Designing a minibinder for a HAD hydrolase-like protein

The target is a HAD hydrolase-like protein from Lentilactobacillus.

Target sequence: MKYSTLLFDVDDTLLNFQSSEKHALEKLFQTLHKPLTPEVYRDYHSLNAQLWRRYERGEISRETLLDERFNLFFQHYGENVDGTLYGQKYRSFLSESHDQIPNATKLLADLTHDHHLYIVTNGVASTQHRRLKESGLDKYFDNVFISEKNRSQKNRSRHFLTTLPITLADSINKTH

Starting binder sequence: MRRRSRVRRVKVGNGYLQFRERELGPDIVVISNLRLVPEPDPDPDDDYDYYDDFDEFLEEHADEILELVGEDEEERER

Co-folded model of the target and the binder:
Amino acid sequence: MKYSTLLFDVDDTLLNFQSSEKHALEKLFQTLHKPLTPEVYRDYHSLNAQLWRRYERGEISRETLLDERFNLFFQHYGENVDGTLYGQKYRSFLSESHDQIPNATKLLADLTHDHHLYIVTNGVASTQHRRLKESGLDKYFDNVFISEKNRSQKNRSRHFLTTLPITLADSINKTH
Amino acid sequence: MRRRSRVRRVKVGNGYLQFRERELGPDIVVISNLRLVPEPDPDPDDDYDYYDDFDEFLEEHADEILELVGEDEEERER
Repeated sequence: MKYSTLLFDVDDTLLNFQSSEKHALEKLFQTLHKPLTPEVYRDYHSLNAQLWRRYERGEISRETLLDERFNLFFQHYGENVDGTLYGQKYRSFLSESHDQIPNATKLLADLTHDHHLYIVTNGVASTQHRRLKESGLDKYFDNVFISEKNRSQKNRSRHFLTTLPITLADSINKTH
Repeated sequence: MRRRSRVRRVKVGNGYLQFRERELGPDIVVISNLRLVPEPDPDPDDDYDYYDDFDEFLEEHADEILELVGEDEEERER
């Protein structure tokens, strides 16, 4: 096949996101001394999907979603938690657990010889960009196109694709 | 004129890179669900059963994506 341009969806394509999500939740629940059962994991997945749909409809902000997700989740089980703290812990664990598809780096390096590579996603821009940069895969892509659904009803009828620059923030991350 | 997708597999080491491929334009393909599997599914050309939120996003924004890619490639050639 000789396509000159390849667009990649990052979520379940280059990084095993579901594996990373499960790992991060396991670490979070270990911190709480609670088991992560398949039922609990399924309930989290369902709630998380609902929250992202509300964000896409403009009903909540991205910041609100990320800060309230775990408070809302544990209220379902009759607990009140510090959603910001739990969210920060979860995202920290998520950043630590990068699953790369074996040979993904070699595959992308080979593809750049004959192709222009881009990322197209309908996900959380900063999370996807961070995961891409921390995996080291960002350097093979010419640009990242991320859909940001309008958060206000006035602009709800139009989706805006944005370009996120590939930055050299790796130096900041490596100074930890 | 629906853009069809199909599952593809490429042998890598002792397993396969499996992914879904969708043509977005004449010289542009979208790759999704890329994963390493030890063995391919029995039906490797299953191209009619999958349509999700990402497929809807691609159909809704295909022209905008193609325009942005074209603009970016023009800038890089300068």

All structures and binding outcomes described here are computed predictions rather than measurements.

1. Q: How does the binder fare with V12K and L24E in its first and second strands, plus R76H in its helix? A: It ranks worse, so the starting design remains the reference. Originally, V12 rests against target N103, L24 grazes target L7, and R76 forms a salt bridge with target D142. The candidate cannot be placed reliably on the target. New charges on the strands or a lost salt bridge could be responsible, but their effects cannot be separated.

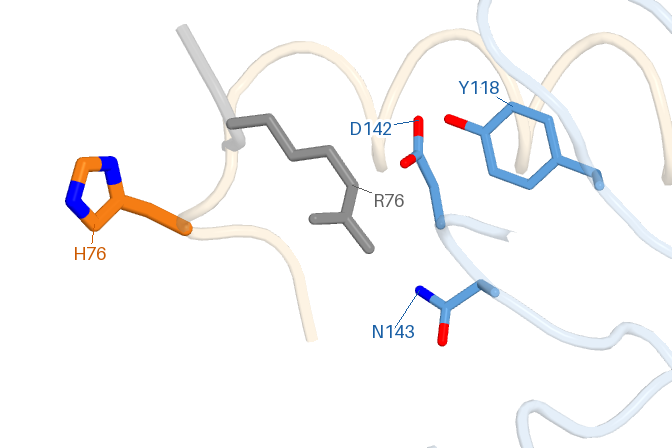
R76H overlaid on the earlier pose near target Y118, D142 and N143, with the old side chain gray, the new one orange and target residues blue. These views use one predicted model apiece and draw its polar contacts as dashes; some don't hold up in repeat predictions, and the text doesn't count them.

2. Q: What does D72Y in the binder's helix do? A: The candidate ranks about the same and is not kept. D72 hydrogen-bonds to target Y118 and N143. Tyrosine instead lies against both and hydrogen-bonds to the backbone of target D142, so one set of interactions may simply replace another.

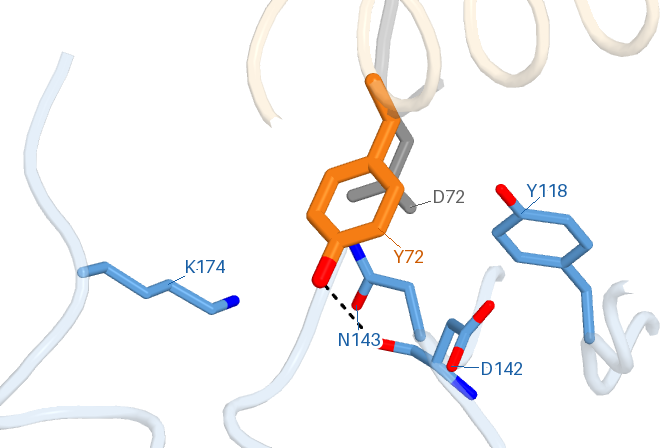
D72Y with target Y118, D142, N143 and K174.

3. Q: What about the binder loop swaps D27S and N33Y, together with E64S in the helix? A: The ranking is essentially unchanged, and the reference stays. Position 27 keeps its backbone-to-backbone hydrogen bonds with target S4 and T5, and position 33 its backbone bond to target T13. The other contacts of D27 disappear, as does the packing of E64 against target L161. Both loop positions may therefore contribute mainly through their backbones.

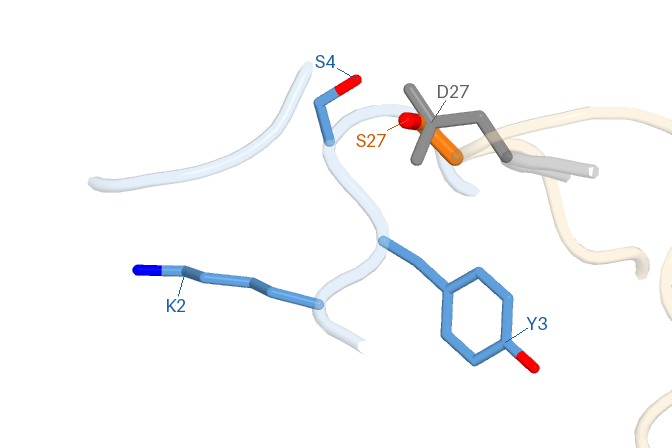
D27S beside target K2, Y3 and S4.

4. Q: How does V69W in the binder's helix compare? A: It ranks worse and is dropped. Valine sits against the aromatic rings of target Y118 and F145. Tryptophan is probably too bulky for that space, although the candidate yields no dependable model of the complex to confirm this.

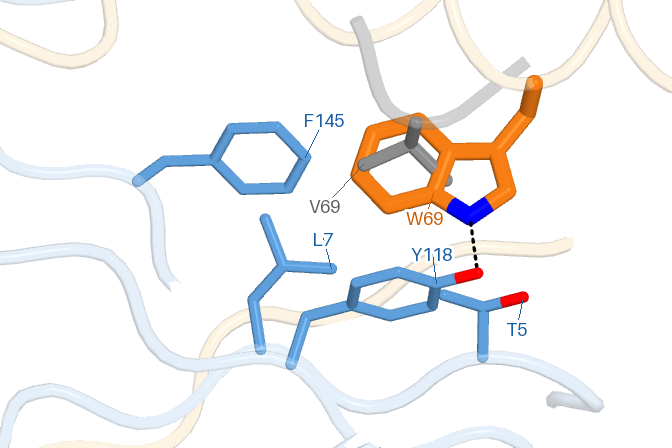
V69W with target T5, L7, Y118 and F145.

5. Q: What follows from V29L in the binder's third strand? A: This candidate ranks better and becomes the reference. Like valine, leucine touches target Y3 and L6 while its backbone pairs with target T5 and L7. Elsewhere, binder H61 gains contact with target L161. The longer hydrophobic side chain may fill its space more fully, though the unchanged partners offer little explanation.

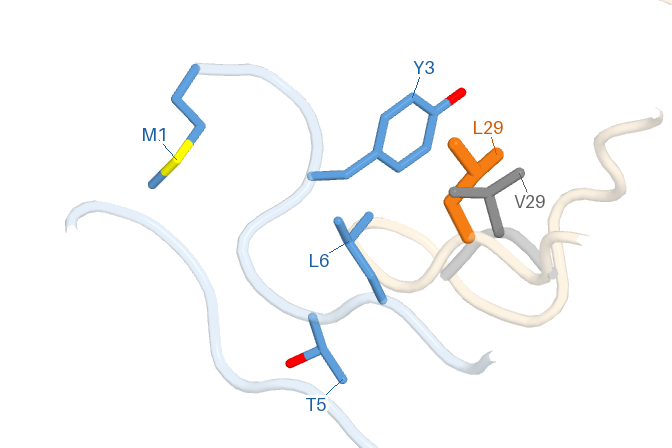
V29L among target M1, Y3, T5 and L6.

6. Q: Where does the binder stand after L29I in that strand, L34A in the following loop and R76Q in the helix? A: It ranks far worse, and the reference holds. No convincing arrangement of the complex emerges. Isoleucine branches closer to the backbone beside target Y3 and L6, alanine removes most of a side chain that meets target L14, and glutamine cannot form the salt bridge to target D142. Any of these could contribute.

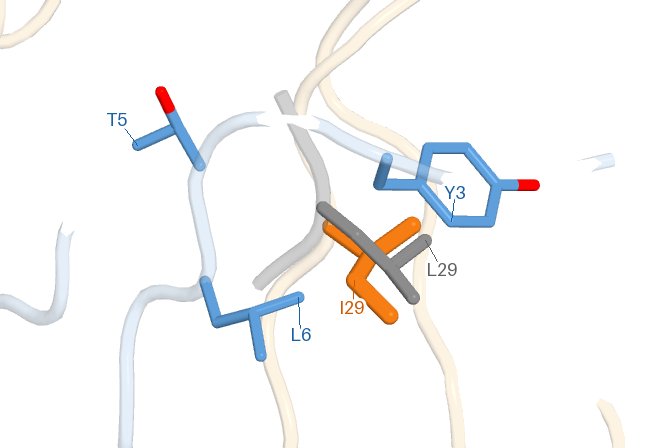
L29I with target Y3, T5 and L6.

7. Q: What is the effect of F54W in the binder's helix? A: The design ranks worse, so phenylalanine stays. F54 leans on target D9. Tryptophan adds a hydrogen bond there and reaches target V120, T121 and N122, but the binder shifts and its F57 loses target T121 and N122. The larger ring appears to gain contacts at its neighbor's expense.

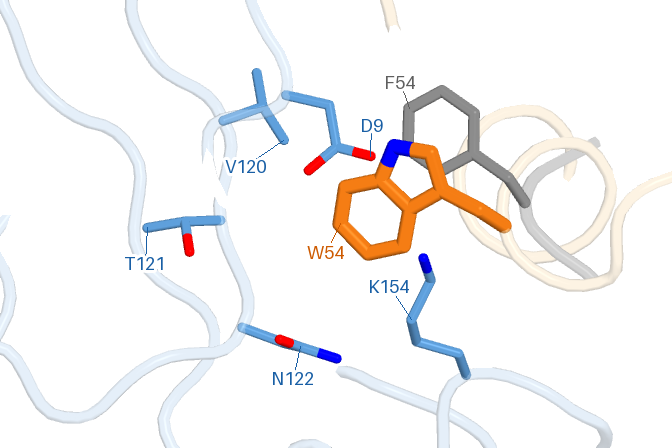
F54W near target D9, V120, T121 and N122.

8. Q: And R35T in the binder's fourth strand, with F54Y and E73L in the helix? A: These rank roughly level with the reference and are not carried forward. Y54 adds a hydrogen bond to the backbone of target V120, while T35 only brushes target I101. L73 gives up the glutamate's hydrogen bond to target T5 and lies against target H116 and Y118. The binder moves and loses contacts with target L161, so gains and losses may cancel.

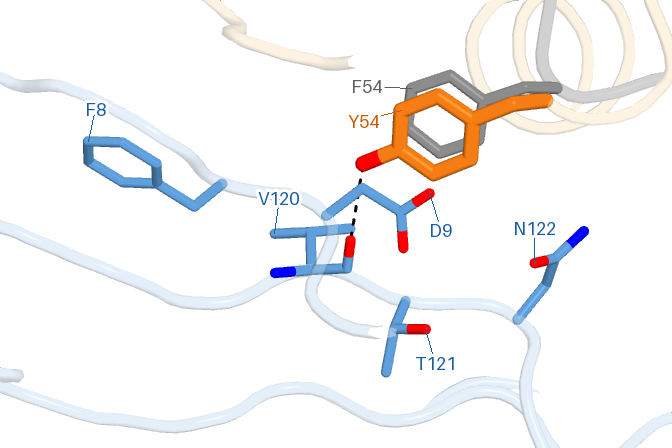
F54Y near target F8, D9, V120, T121 and N122, with the old binder overlaid on the new pose.

9. Q: How do L17M and L36W in the binder's second and fourth strands fare alongside G70L in the helix? A: Together they rank better, and all three enter the reference. M17 keeps the leucine's contact with target L107 and adds target N103 and A104. Position 36, previously without a stable partner, now reaches target D99 and N103, while position 70 still has none. Broader packing around target N103 plausibly outweighs the contacts the helix loses with target L161, but no single swap can take the credit.

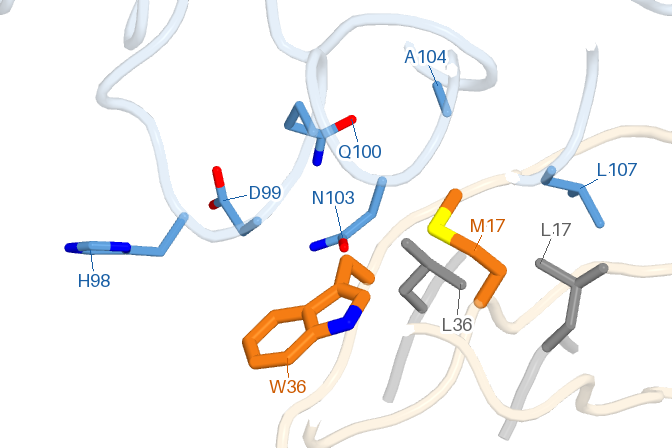
L36W and L17M with target D99, N103, A104 and L107.

10. Q: What comes of the binder strand swaps L24Q and L29I, combined with L34V in the loop? A: The result ranks far worse and is discarded. In the reference, L24 skims target L7, L29 meets target Y3 and L6, and L34 nestles among target F8, T13, L14 and L107. The candidate has no trustworthy placement. As in candidate 6, isoleucine at 29 accompanies a shorter side chain at 34, so either or both may spoil the hydrophobic fit.

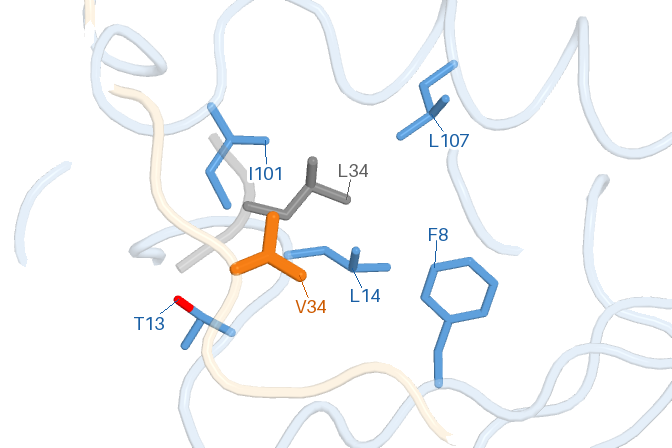
L34V among target F8, T13, L14, I101 and L107.

11. Q: What if the binder takes V12L in its first strand, with E73S and R76F in its helix? A: It ranks worse, leaving the reference in place. Position 12 keeps target N103 and trades target K106 for L107. S73 lacks the hydrogen bond to target T5, and F76 no longer holds target D142. These polar losses may outweigh the helix's renewed packing against target L161, although V12L could also contribute.

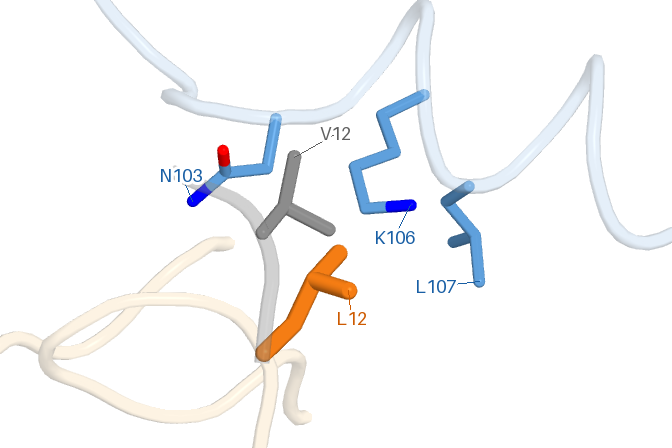
V12L beside target N103, K106 and L107.

12. Q: How does the binder respond to V30A and W36Y in its strands, plus Y48L in a loop? A: This combination ranks far worse and is set aside. A30 hardly reaches target L7, which valine contacts, and Y36 loses the tryptophan's hold on target D99 and N103. Position 48 has no lasting target contact either way. The binder also shifts. Reduced packing is a likely cause, but this candidate alone cannot show which loss matters.

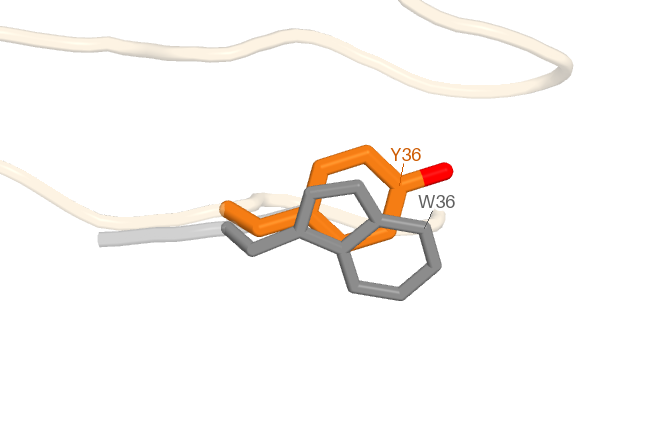
W36Y with the old binder overlaid on the new pose and no target residue near enough to draw.

13. Q: What do L34M in the binder's loop and H61N and E75R in its helix bring? A: The candidate ranks better and takes over as the reference. M34 retains target T13 and L107, gives up target F8 and L14, and gains a backbone-to-backbone hydrogen bond with target D12. N61 keeps target F160 and exchanges target H159 for R158, while R75 just grazes target N143. Binder W36 also picks up target P102. Flexible methionine may let the loop settle into its new bond, though its share of the gain is unknown.

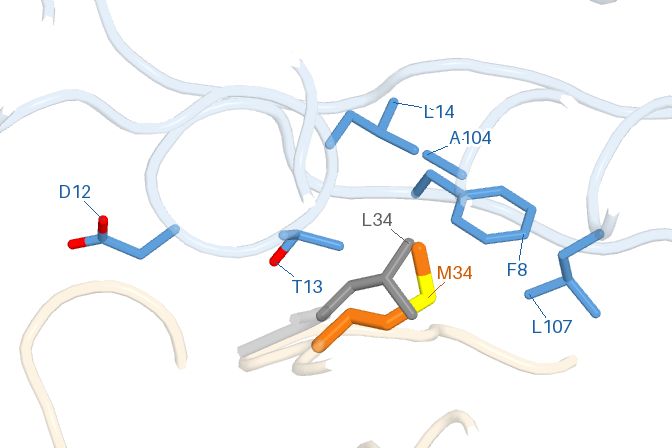
L34M with target F8, D12, T13, L14 and L107.

14. Q: What happens with F57Y, E64F and R76Y, all in the binder's helix? A: The design ranks far worse, and none is adopted. In the reference, F57 is surrounded by target V120, T121, N122, S147, R158 and F160, while E64 touches target F160 and R76 holds target D142. An added hydroxyl at 57 might crowd that site, or the other new rings might fit poorly. Without a reliable model of the complex, the cause stays open.

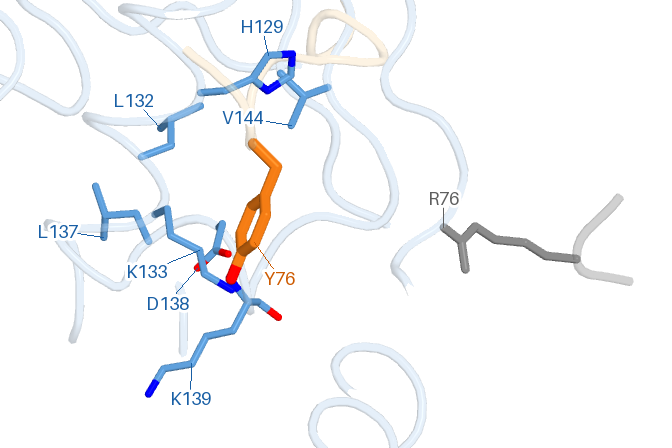
R76Y overlaid on the earlier pose, with target H129, L132, K133, L137, D138, K139 and V144.

15. Q: What does V30A in the binder's third strand do alone? A: It ranks about even with the reference, which keeps valine. Contact with target L7 again fades, while binder V12 gains target L107 and binder D27 gains target Y3. This tolerance suggests that candidate 12 suffers from W36Y, Y48L or the combination, although the reference has since changed.

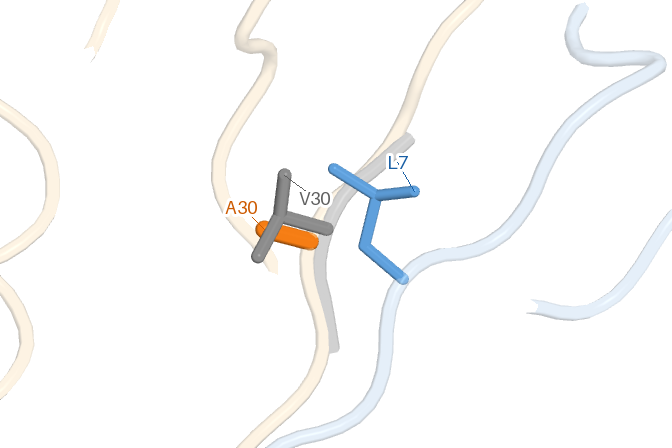
V30A next to target L7.

16. Q: How does R8E in the binder's first strand fare with L68Q and D72A in the helix? A: The ranking hardly moves, and the reference is retained. E8 loses a marginal contact with target M1, Q68 loses target F145 and F160, and A72 still touches target Y118 but forms no hydrogen bonds to it or to target N143. Binder R76 also releases target D142. New packing elsewhere, including binder F54 against target V120, may compensate, but the contacts do not fully explain the result.

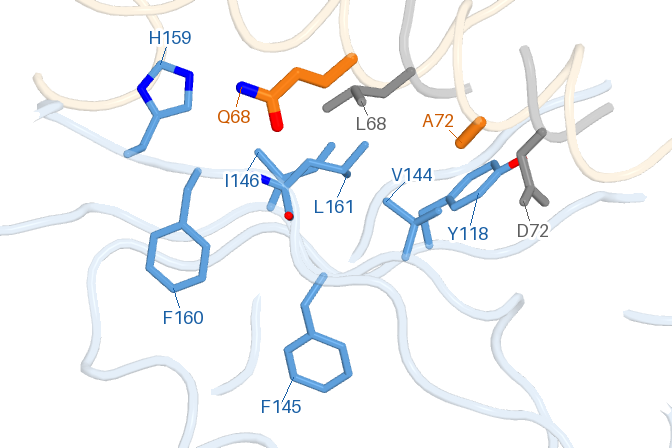
D72A and L68Q with target Y118, F145, F160 and L161.

The best design overall is candidate 13, which ranks far better than the start and has a confidently predicted interface. It carries L17M, V29L, L34M, L36W, H61N, G70L and E75R.

Final binder sequence: MRRRSRVRRVKVGNGYMQFRERELGPDILVISNMRWVPEPDPDPDDDYDYYDDFDEFLEENADEILELVLEDEERRER

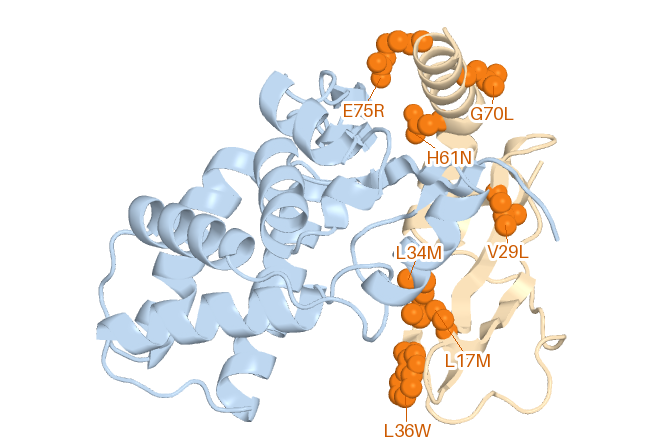
The final complex, with the target pale blue, the binder pale orange and side chains that differ from the start as orange spheres.

Against this target, the predictions favor a binder whose residues 27 to 31 pair through their backbone with target S4, T5, L7 and D9. Leucine at binder 29, facing target Y3 and L6, is the only improvement shown in isolation. Around target T13, N103 and L107, the favored designs have long or large hydrophobic side chains: methionine at binder 17 and 34, and tryptophan at 36, each introduced alongside other swaps. On the binder's helix, the predictions favor phenylalanine or tyrosine at 54 near target D9, phenylalanine at 57 near target V120 and N122, and compact valine at 69 against target Y118 and F145.

The predictions argue against tryptophan at binder 54 or 69. They also disfavor combinations that pair isoleucine at 29 with a shortened 34, or that include tyrosine at 36 or 57. Every candidate replacing binder R76 ranks worse, so arginine is the cautious choice, though it is never swapped alone and its contacts can lapse without an evident cost. Binder positions 27, 30, 33, 68 and 72 appear more forgiving of the side chains tried.